Fitting an antibody Fv to a helical face of a nucleotidyltransferase domain protein

The surface covered by the binder was a largely helical patch on a nucleotidyltransferase domain-containing protein from Alloalcanivorax. It offered leucines, a proline and a tryptophan, interspersed with polar and charged side chains. All structures and outcomes described here were computed rather than measured, so even the plausible binding effects remain predictions.

Target sequence: MGHDLDALVKLLRDTLTDLRAVFLFGSAADHSDGEDSDLDIALLGDRPLDPLLLWDLSSTLAGKAGRSVDLVDLRQASTVMKYQVVSKGRILWQADHAGDLFVSAAQREYWDWEIIRRPIIERIRETGSVYGR

Starting Fv, numbered sequentially along each chain: VH: DVQLQESGPSLVKPSQTLSLTCSVTGDSINRNFWSWIRKFPGNRLEYMGYVYEKEGNQYNPSLKSRISITRDTSKNQYYLDLNSVTTEDTATYYCANIPLSYWGQGTLVTVSA VL: DIVLTQSPATLSVTPGNSVSLSCRASQSVSLLLHWYQQKSHESPRLLIKAADDLESGIPSRFSGSGSGTDFTLSINSVETEDFGMYFCQQSLNGPLTFGGGTKLEIK

The predicted pose of the binder on its target:
Amino acid sequence: MGHDLDALVKLLRDTLTDLRAVFLFGSAADHSDGEDSDLDIALLGDRPLDPLLLWDLSSTLAGKAGRSVDLVDLRQASTVMKYQVVSKGRILWQADHAGDLFVSAAQREYWDWEIIRRPIIERIRETGSVYGR
Amino acid sequence: DVQLQESGPSLVKPSQTLSLTCSVTGDSINRNFWSWIRKFPGNRLEYMGYVYEKEGNQYNPSLKSRISITRDTSKNQYYLDLNSVTTEDTATYYCANIPLSYWGQGTLVTVSA
Amino acid sequence: DIVLTQSPATLSVTPGNSVSLSCRASQSVSLLLHWYQQKSHESPRLLIKAADDLESGIPSRFSGSGSGTDFTLSINSVETEDFGMYFCQQSLNGPLTFGGGTKLEIK
């Protein structure tokens, strides 16, 4: 939202030639943000992004948007963070189906991580509908 | 409010290690990026590298394995070590935050036999 | 490395006139091009970030424009305190690089 989200996405695409998808997440994505809260944007590229470049881009975007911008590199994000972005966020832009494929992969990775972490009995009780369940 | 100040020797002999200190007040060096830049005679500026709070330094490849940038958060200082200097390393050395808004006043280091 | 070429190398101007300084990048840097002023015996001072974003406390007679490979710093009605060196700097690719500078001097 913020009606310059398209302009921010255009700047990101013009700057990052390996960019495959852009997500909005956090309070702005679920429409619970305050009027001048941070914009949380996640980036998916072919390769991990340099931390300094991410910082400089976030500062540049903030200047253009008039509000704070946080950038997350999905190539370097934790399984939990990736899941939060894909489950509570939305795609602002993607090349081909790269964002959609990433959503599927992140959801699958999170489910595998959950199974390993939980005791077997607890998982069966909470996924008792696993047979279609 | 943020102030940076370089300190260290003004004269270093060839083949020695140039060691400089940047003292920071008004902000904590355990956050963000902190860098070293040098200005050669003739007004050419060269970015040397940075130290980053979480892990990771980035160095200008032109300095290869000669450079090390480290920090001491208890003293709120960060450091430049440049090994095996030659007369071509004679320059004014600056410390600066990123996005290069606050710079130290600079310290001239001459490398001479 | 991204090479930034500044022109002219020296620009002589009478106070009150306007000038434009050029910075050309060897490849696109998008909007990640910044301008600095350095007067004699002083540290560089950030004037403009991200091509056209005037830094707080910088007089409005300074402005920037451009994107990609071609950038311009403009000074409308040059004042005597404006004389000195001007550098552009890119932050898209490591290592960060600076242009060779333009010296603005009194005519």

At the start, VH F33, Y50, Y52, I98 and P99 gathered around target D50, P51, L52 and W55. VL covered the neighbouring surface, including target L53, D56, L57, T60 and K64, and reached across to L11 and T15. Each round was compared with the best design so far, called the working design.

Round 1 combined VH Y50F and Y52L and gave a far poorer predicted binder. In CDR-H2, Y50 had hydrogen-bonded to target D50 and rested against L52, while Y52 lay on target P51. The replacements removed a hydroxyl from one position and an aromatic ring from the other. Either loss could have mattered, and the variant could not be placed reliably on the target.

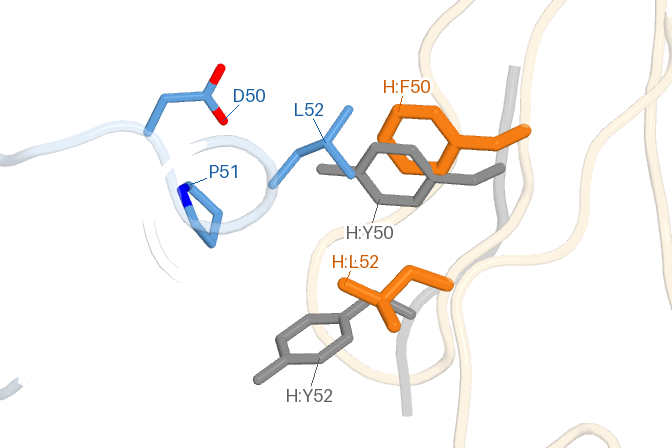
VH Y50F and Y52L near target D50, P51 and L52, with old side chains gray, new ones orange and target residues blue. These views use one predicted model apiece and draw its polar contacts as dashes; a bond that most other predictions lack is treated as absent in the text.

In round 2, VL D52R made binding less likely, by the model. The CDR-L2 aspartate had formed a salt bridge with target K64. Arginine would set one positive charge against another, a reasonable explanation, although the new arrangement was too uncertain to confirm it.

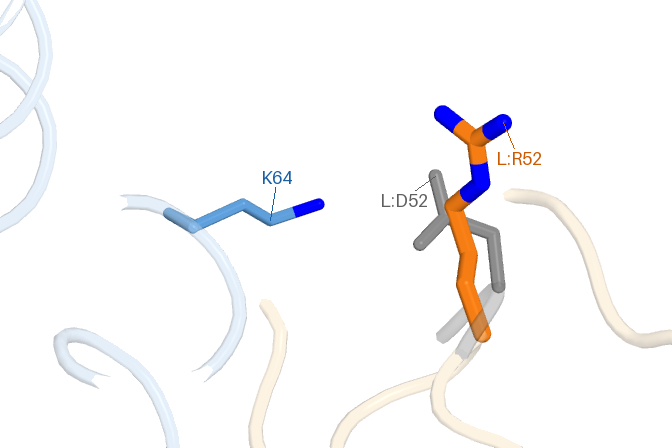
VL D52R beside target K64.

Round 3 paired VL L32Y with L92I, and the result was much less likely to bind, by the model. L32 in CDR-L1 had nestled against target L57 and T60, and L92 in CDR-L3 against target L53. A larger ring or a differently branched side chain may have fitted poorly, but no dependable structure emerged to distinguish them.

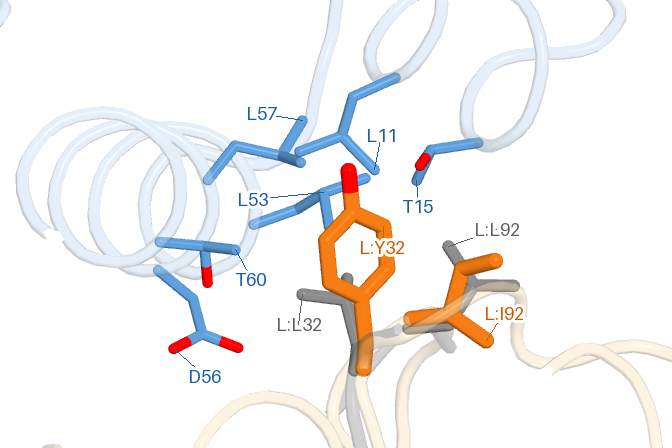
VL L32Y and L92I, overlaid on the earlier pose, with target L11, T15, L53, D56, L57 and T60.

VH E53D, in round 4, left predicted binding about the same. This replacement shortened a CDR-H2 side chain while keeping its charge, and neither version touched the target consistently. The starting Fv remained the working design.

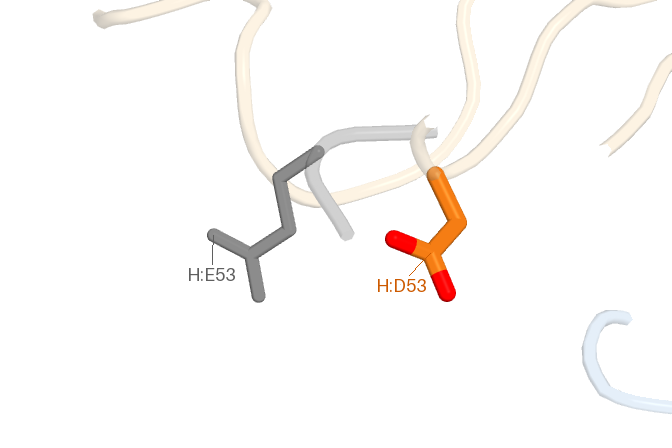
VH E53D, with no target residue close enough to be drawn.

Round 5 tested VH F33E, a far poorer predicted binder. The phenylalanine in CDR-H1 had pressed against target P51, L52 and W55 together. No convincing complex was obtained with glutamate, probably because a carboxylate is costly to bury among nonpolar groups and cannot supply the broad face of a ring.

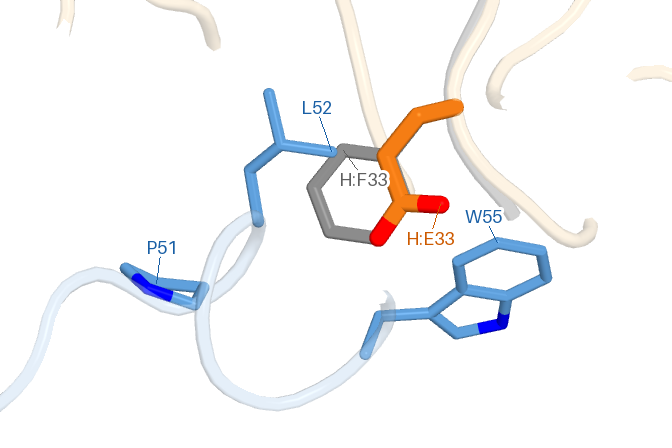
VH F33E, overlaid on the earlier pose, with target P51, L52 and W55.

With VH I98A, round 6 produced a better predicted binder, which became the working design. The CDR-H3 isoleucine had leaned on target L52 and W55, whereas alanine only grazed them, and VL L96 also lost its contact with target L52. These thinner contacts did not explain the gain. One possibility was that the branched side chain had crowded the loop.

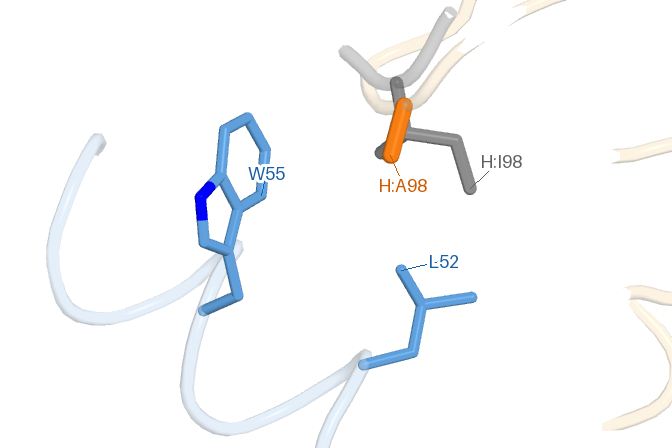
VH I98A beside target L52 and W55.

Round 7 introduced VL L32H and S91Y, leaving the Fv much less likely to bind, by the model. L32 had supplied a nonpolar contact with target L57 and T60, and S91 in CDR-L3 had hydrogen-bonded to target D56. The more polar histidine or the much bulkier tyrosine could have disturbed this area, but the variant's position on the target was unresolved.

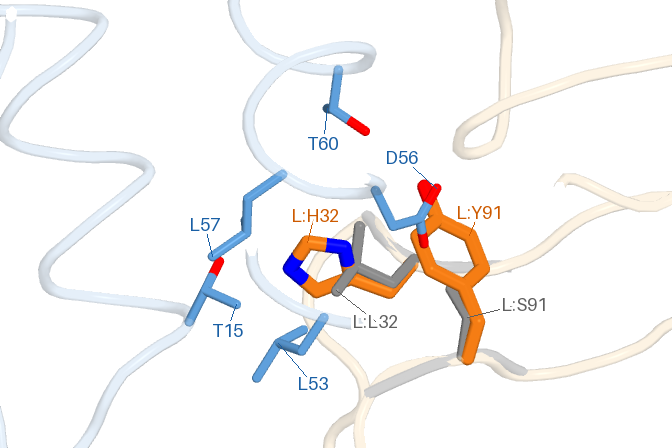
VL L32H and S91Y, overlaid on the earlier pose, with target T15, L53, D56, L57 and T60.

VH F33W and P99R together made round 8 a poorer predicted binder. Tryptophan kept the contacts with target P51, L52 and W55. In CDR-H3, arginine touched target W55 as proline had and added a hydrogen bond to S59, while VH A98 settled against W55. However, VH Y50 lost its bond to target D50, and VH Y52 left P51. The extra bulk may have shifted CDR-H2, though neither replacement could be singled out.

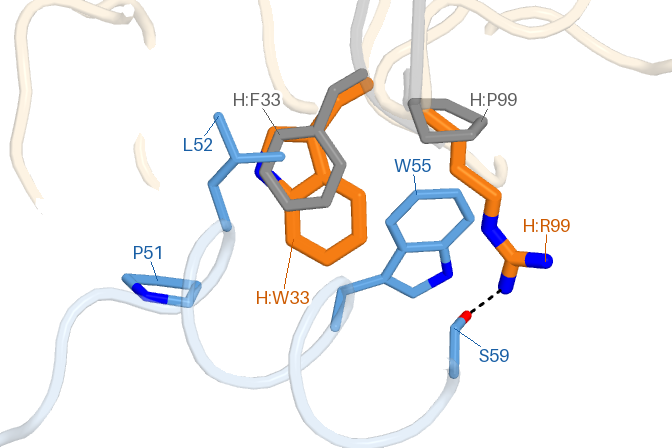
VH F33W and P99R with target P51, L52, W55 and S59.

Round 9 brought VH P99T and VL S91A, with predicted binding essentially unchanged. Threonine maintained the contact with target W55, and alanine touched target D56 without serine's hydrogen bond. VH A98 gained contact with target W55, and VL L96 with L52. The serine bond thus seemed dispensable, at least in this combination. The pair was not carried forward.

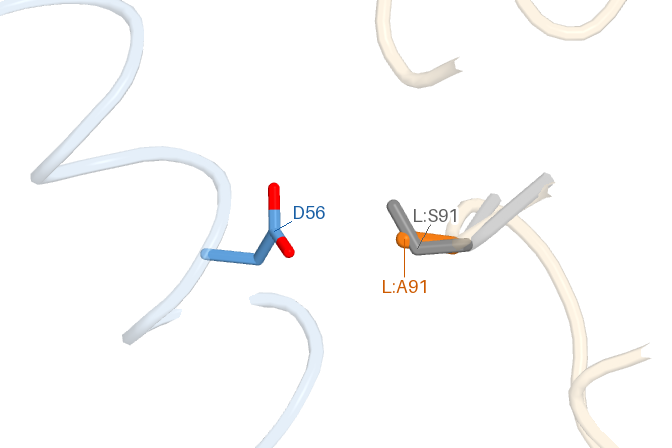
VL S91A beside target D56.

In round 10, VL N93S was about as likely to bind, by the model, and was also set aside. Neither polar side chain at this CDR-L3 position held a steady contact. Neighbouring VL L92 slipped away from target L53 without evident cost.

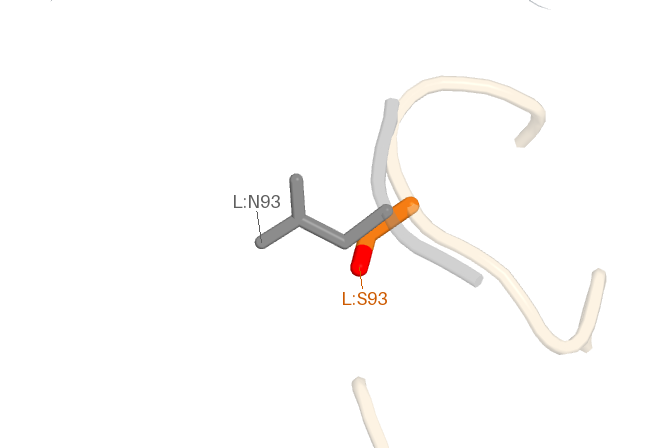
VL N93S, with no target residue close enough to be drawn.

Round 11 made the single replacement VH F33Y and yielded a far poorer predicted binder. The ring still met target P51, L52 and W55, and VH A98 gained contact with W55, but VH Y52 came off P51, as in round 8. The added hydroxyl was perhaps hard to accommodate at this nonpolar site. Keeping the same partners evidently did not guarantee an equally good fit.

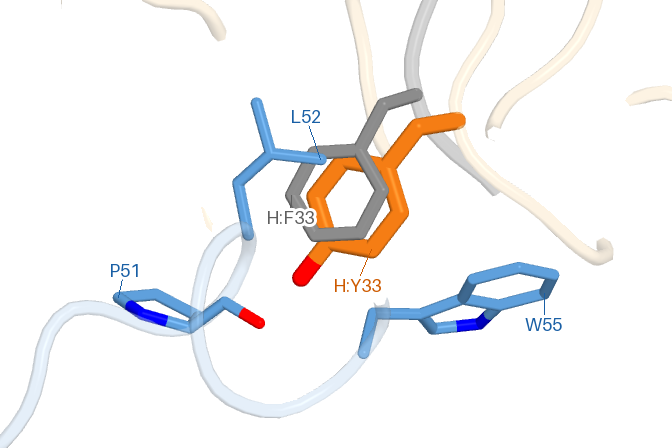
VH F33Y with target P51, L52 and W55.

VH Y50F alone, in round 12, made binding far less likely, by the model. Phenylalanine stayed against target L52 but could not hydrogen-bond to D50. VH Q58 bonded to that aspartate instead, without making up the loss. Since only a hydroxyl had been removed, the tyrosine's bond appeared important, and its loss could have accounted for round 1.

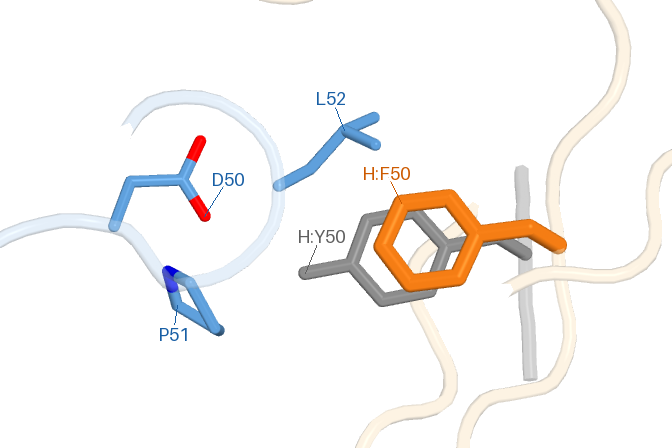
VH Y50F with target D50, P51 and L52.

Round 13 combined VH F33L with VL L32A, and this was a much poorer predicted binder. Both replacements shrank nonpolar side chains, the first facing target P51, L52 and W55, the second facing L57 and T60. Gaps at either site were a plausible cause, but the complex was too uncertain to show them.

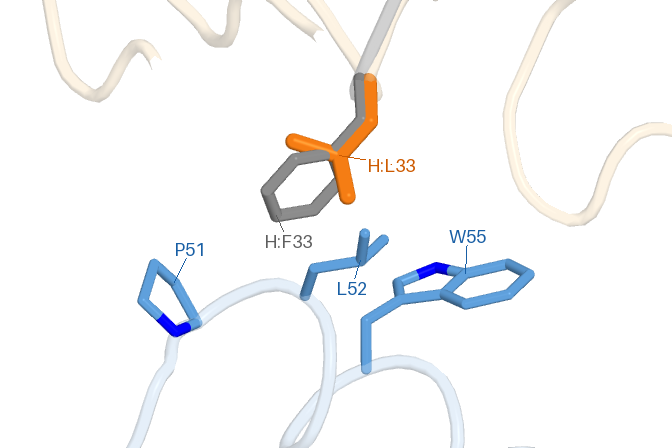
VH F33L, overlaid on the earlier pose, with target P51, L52 and W55.

For round 14, VH Y50M gave a poorer predicted binder. Like phenylalanine, methionine kept the contact with target L52 and gave up the bond to D50, which again passed to VH Q58. VL L96 also regained target L52. The flexible side chain may have adapted better than phenylalanine, whose penalty was larger, but neither matched tyrosine.

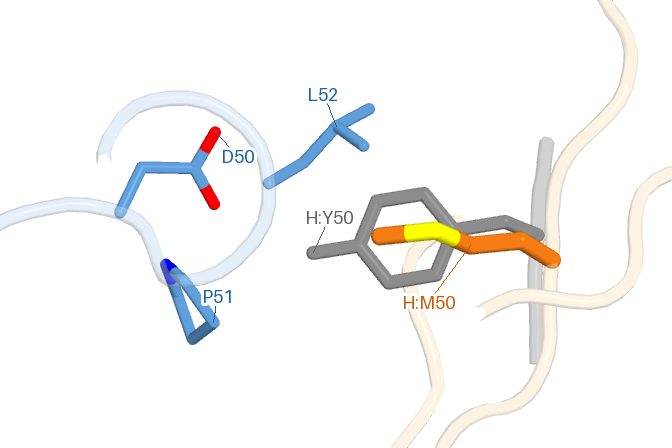
VH Y50M with target D50, P51 and L52.

Round 15 joined VH N57T to P99G; the variant was more likely to bind, by the model, and became the working design. Position 57 in CDR-H2 had no persistent target contact before or after. Glycine only brushed target W55, where proline had rested, but VH N32 now hydrogen-bonded to W55, VH A98 lay against it, and VL L96 returned to target L52. A freer CDR-H3 backbone may have let these neighbours settle, although the two replacements were never tested apart.

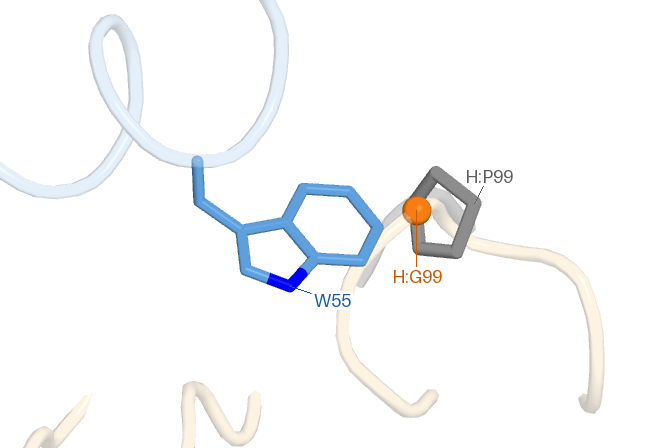
VH P99G beside target W55.

In round 16, VH N32G left predicted binding much as it was and was not kept. Glycine in CDR-H1 gave up asparagine's hydrogen bond to target W55, and VL L96 lost target L52. This suggested that neither contact had been the main source of the previous gain.

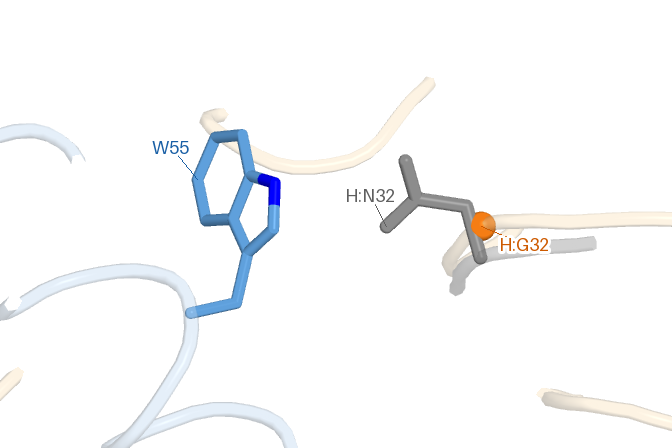
VH N32G near target W55.

The best design overall came from round 15 and carried VH N57T, I98A and P99G. It was a far better predicted binder than the starting Fv, with a moderately confident interface. In that model, VL K49 also hydrogen-bonded to target S59, while target K64 formed salt bridges with VL D52 and D53 and a backbone hydrogen bond with VL A50.

Final sequence: VH: DVQLQESGPSLVKPSQTLSLTCSVTGDSINRNFWSWIRKFPGNRLEYMGYVYEKEGTQYNPSLKSRISITRDTSKNQYYLDLNSVTTEDTATYYCANAGLSYWGQGTLVTVSA VL: DIVLTQSPATLSVTPGNSVSLSCRASQSVSLLLHWYQQKSHESPRLLIKAADDLESGIPSRFSGSGSGTDFTLSINSVETEDFGMYFCQQSLNGPLTFGGGTKLEIK

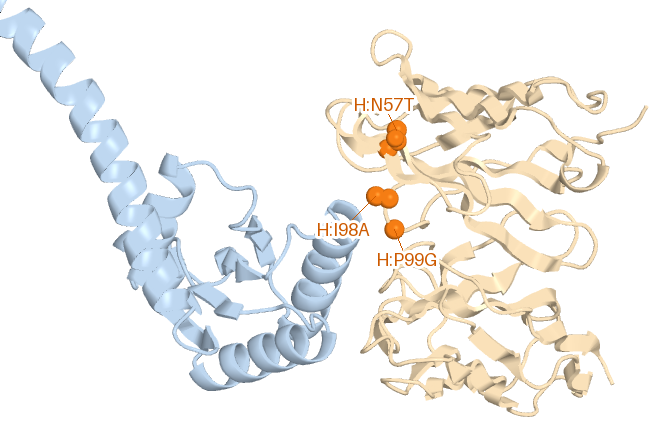
The whole final complex, with the target pale blue, the binder pale orange and side chains that differ from the start as orange spheres.

For this target, the predictions favored phenylalanine at VH 33 against target P51, L52 and W55, tyrosine at VH 50 to reach target D50, and an acidic VL 52 opposite target K64. They favored small CDR-H3 residues beside target W55, most directly alanine at VH 98, with glycine at VH 99 supported only alongside VH N57T. Leucine at VL 32, facing target L57 and T60, and tyrosine at VH 52, on target P51, looked worth keeping, though both were changed only in pairs. By the model, the things to avoid were charge or an added hydroxyl at VH 33, loss of the VH Y50 hydroxyl, and a positive charge facing target K64.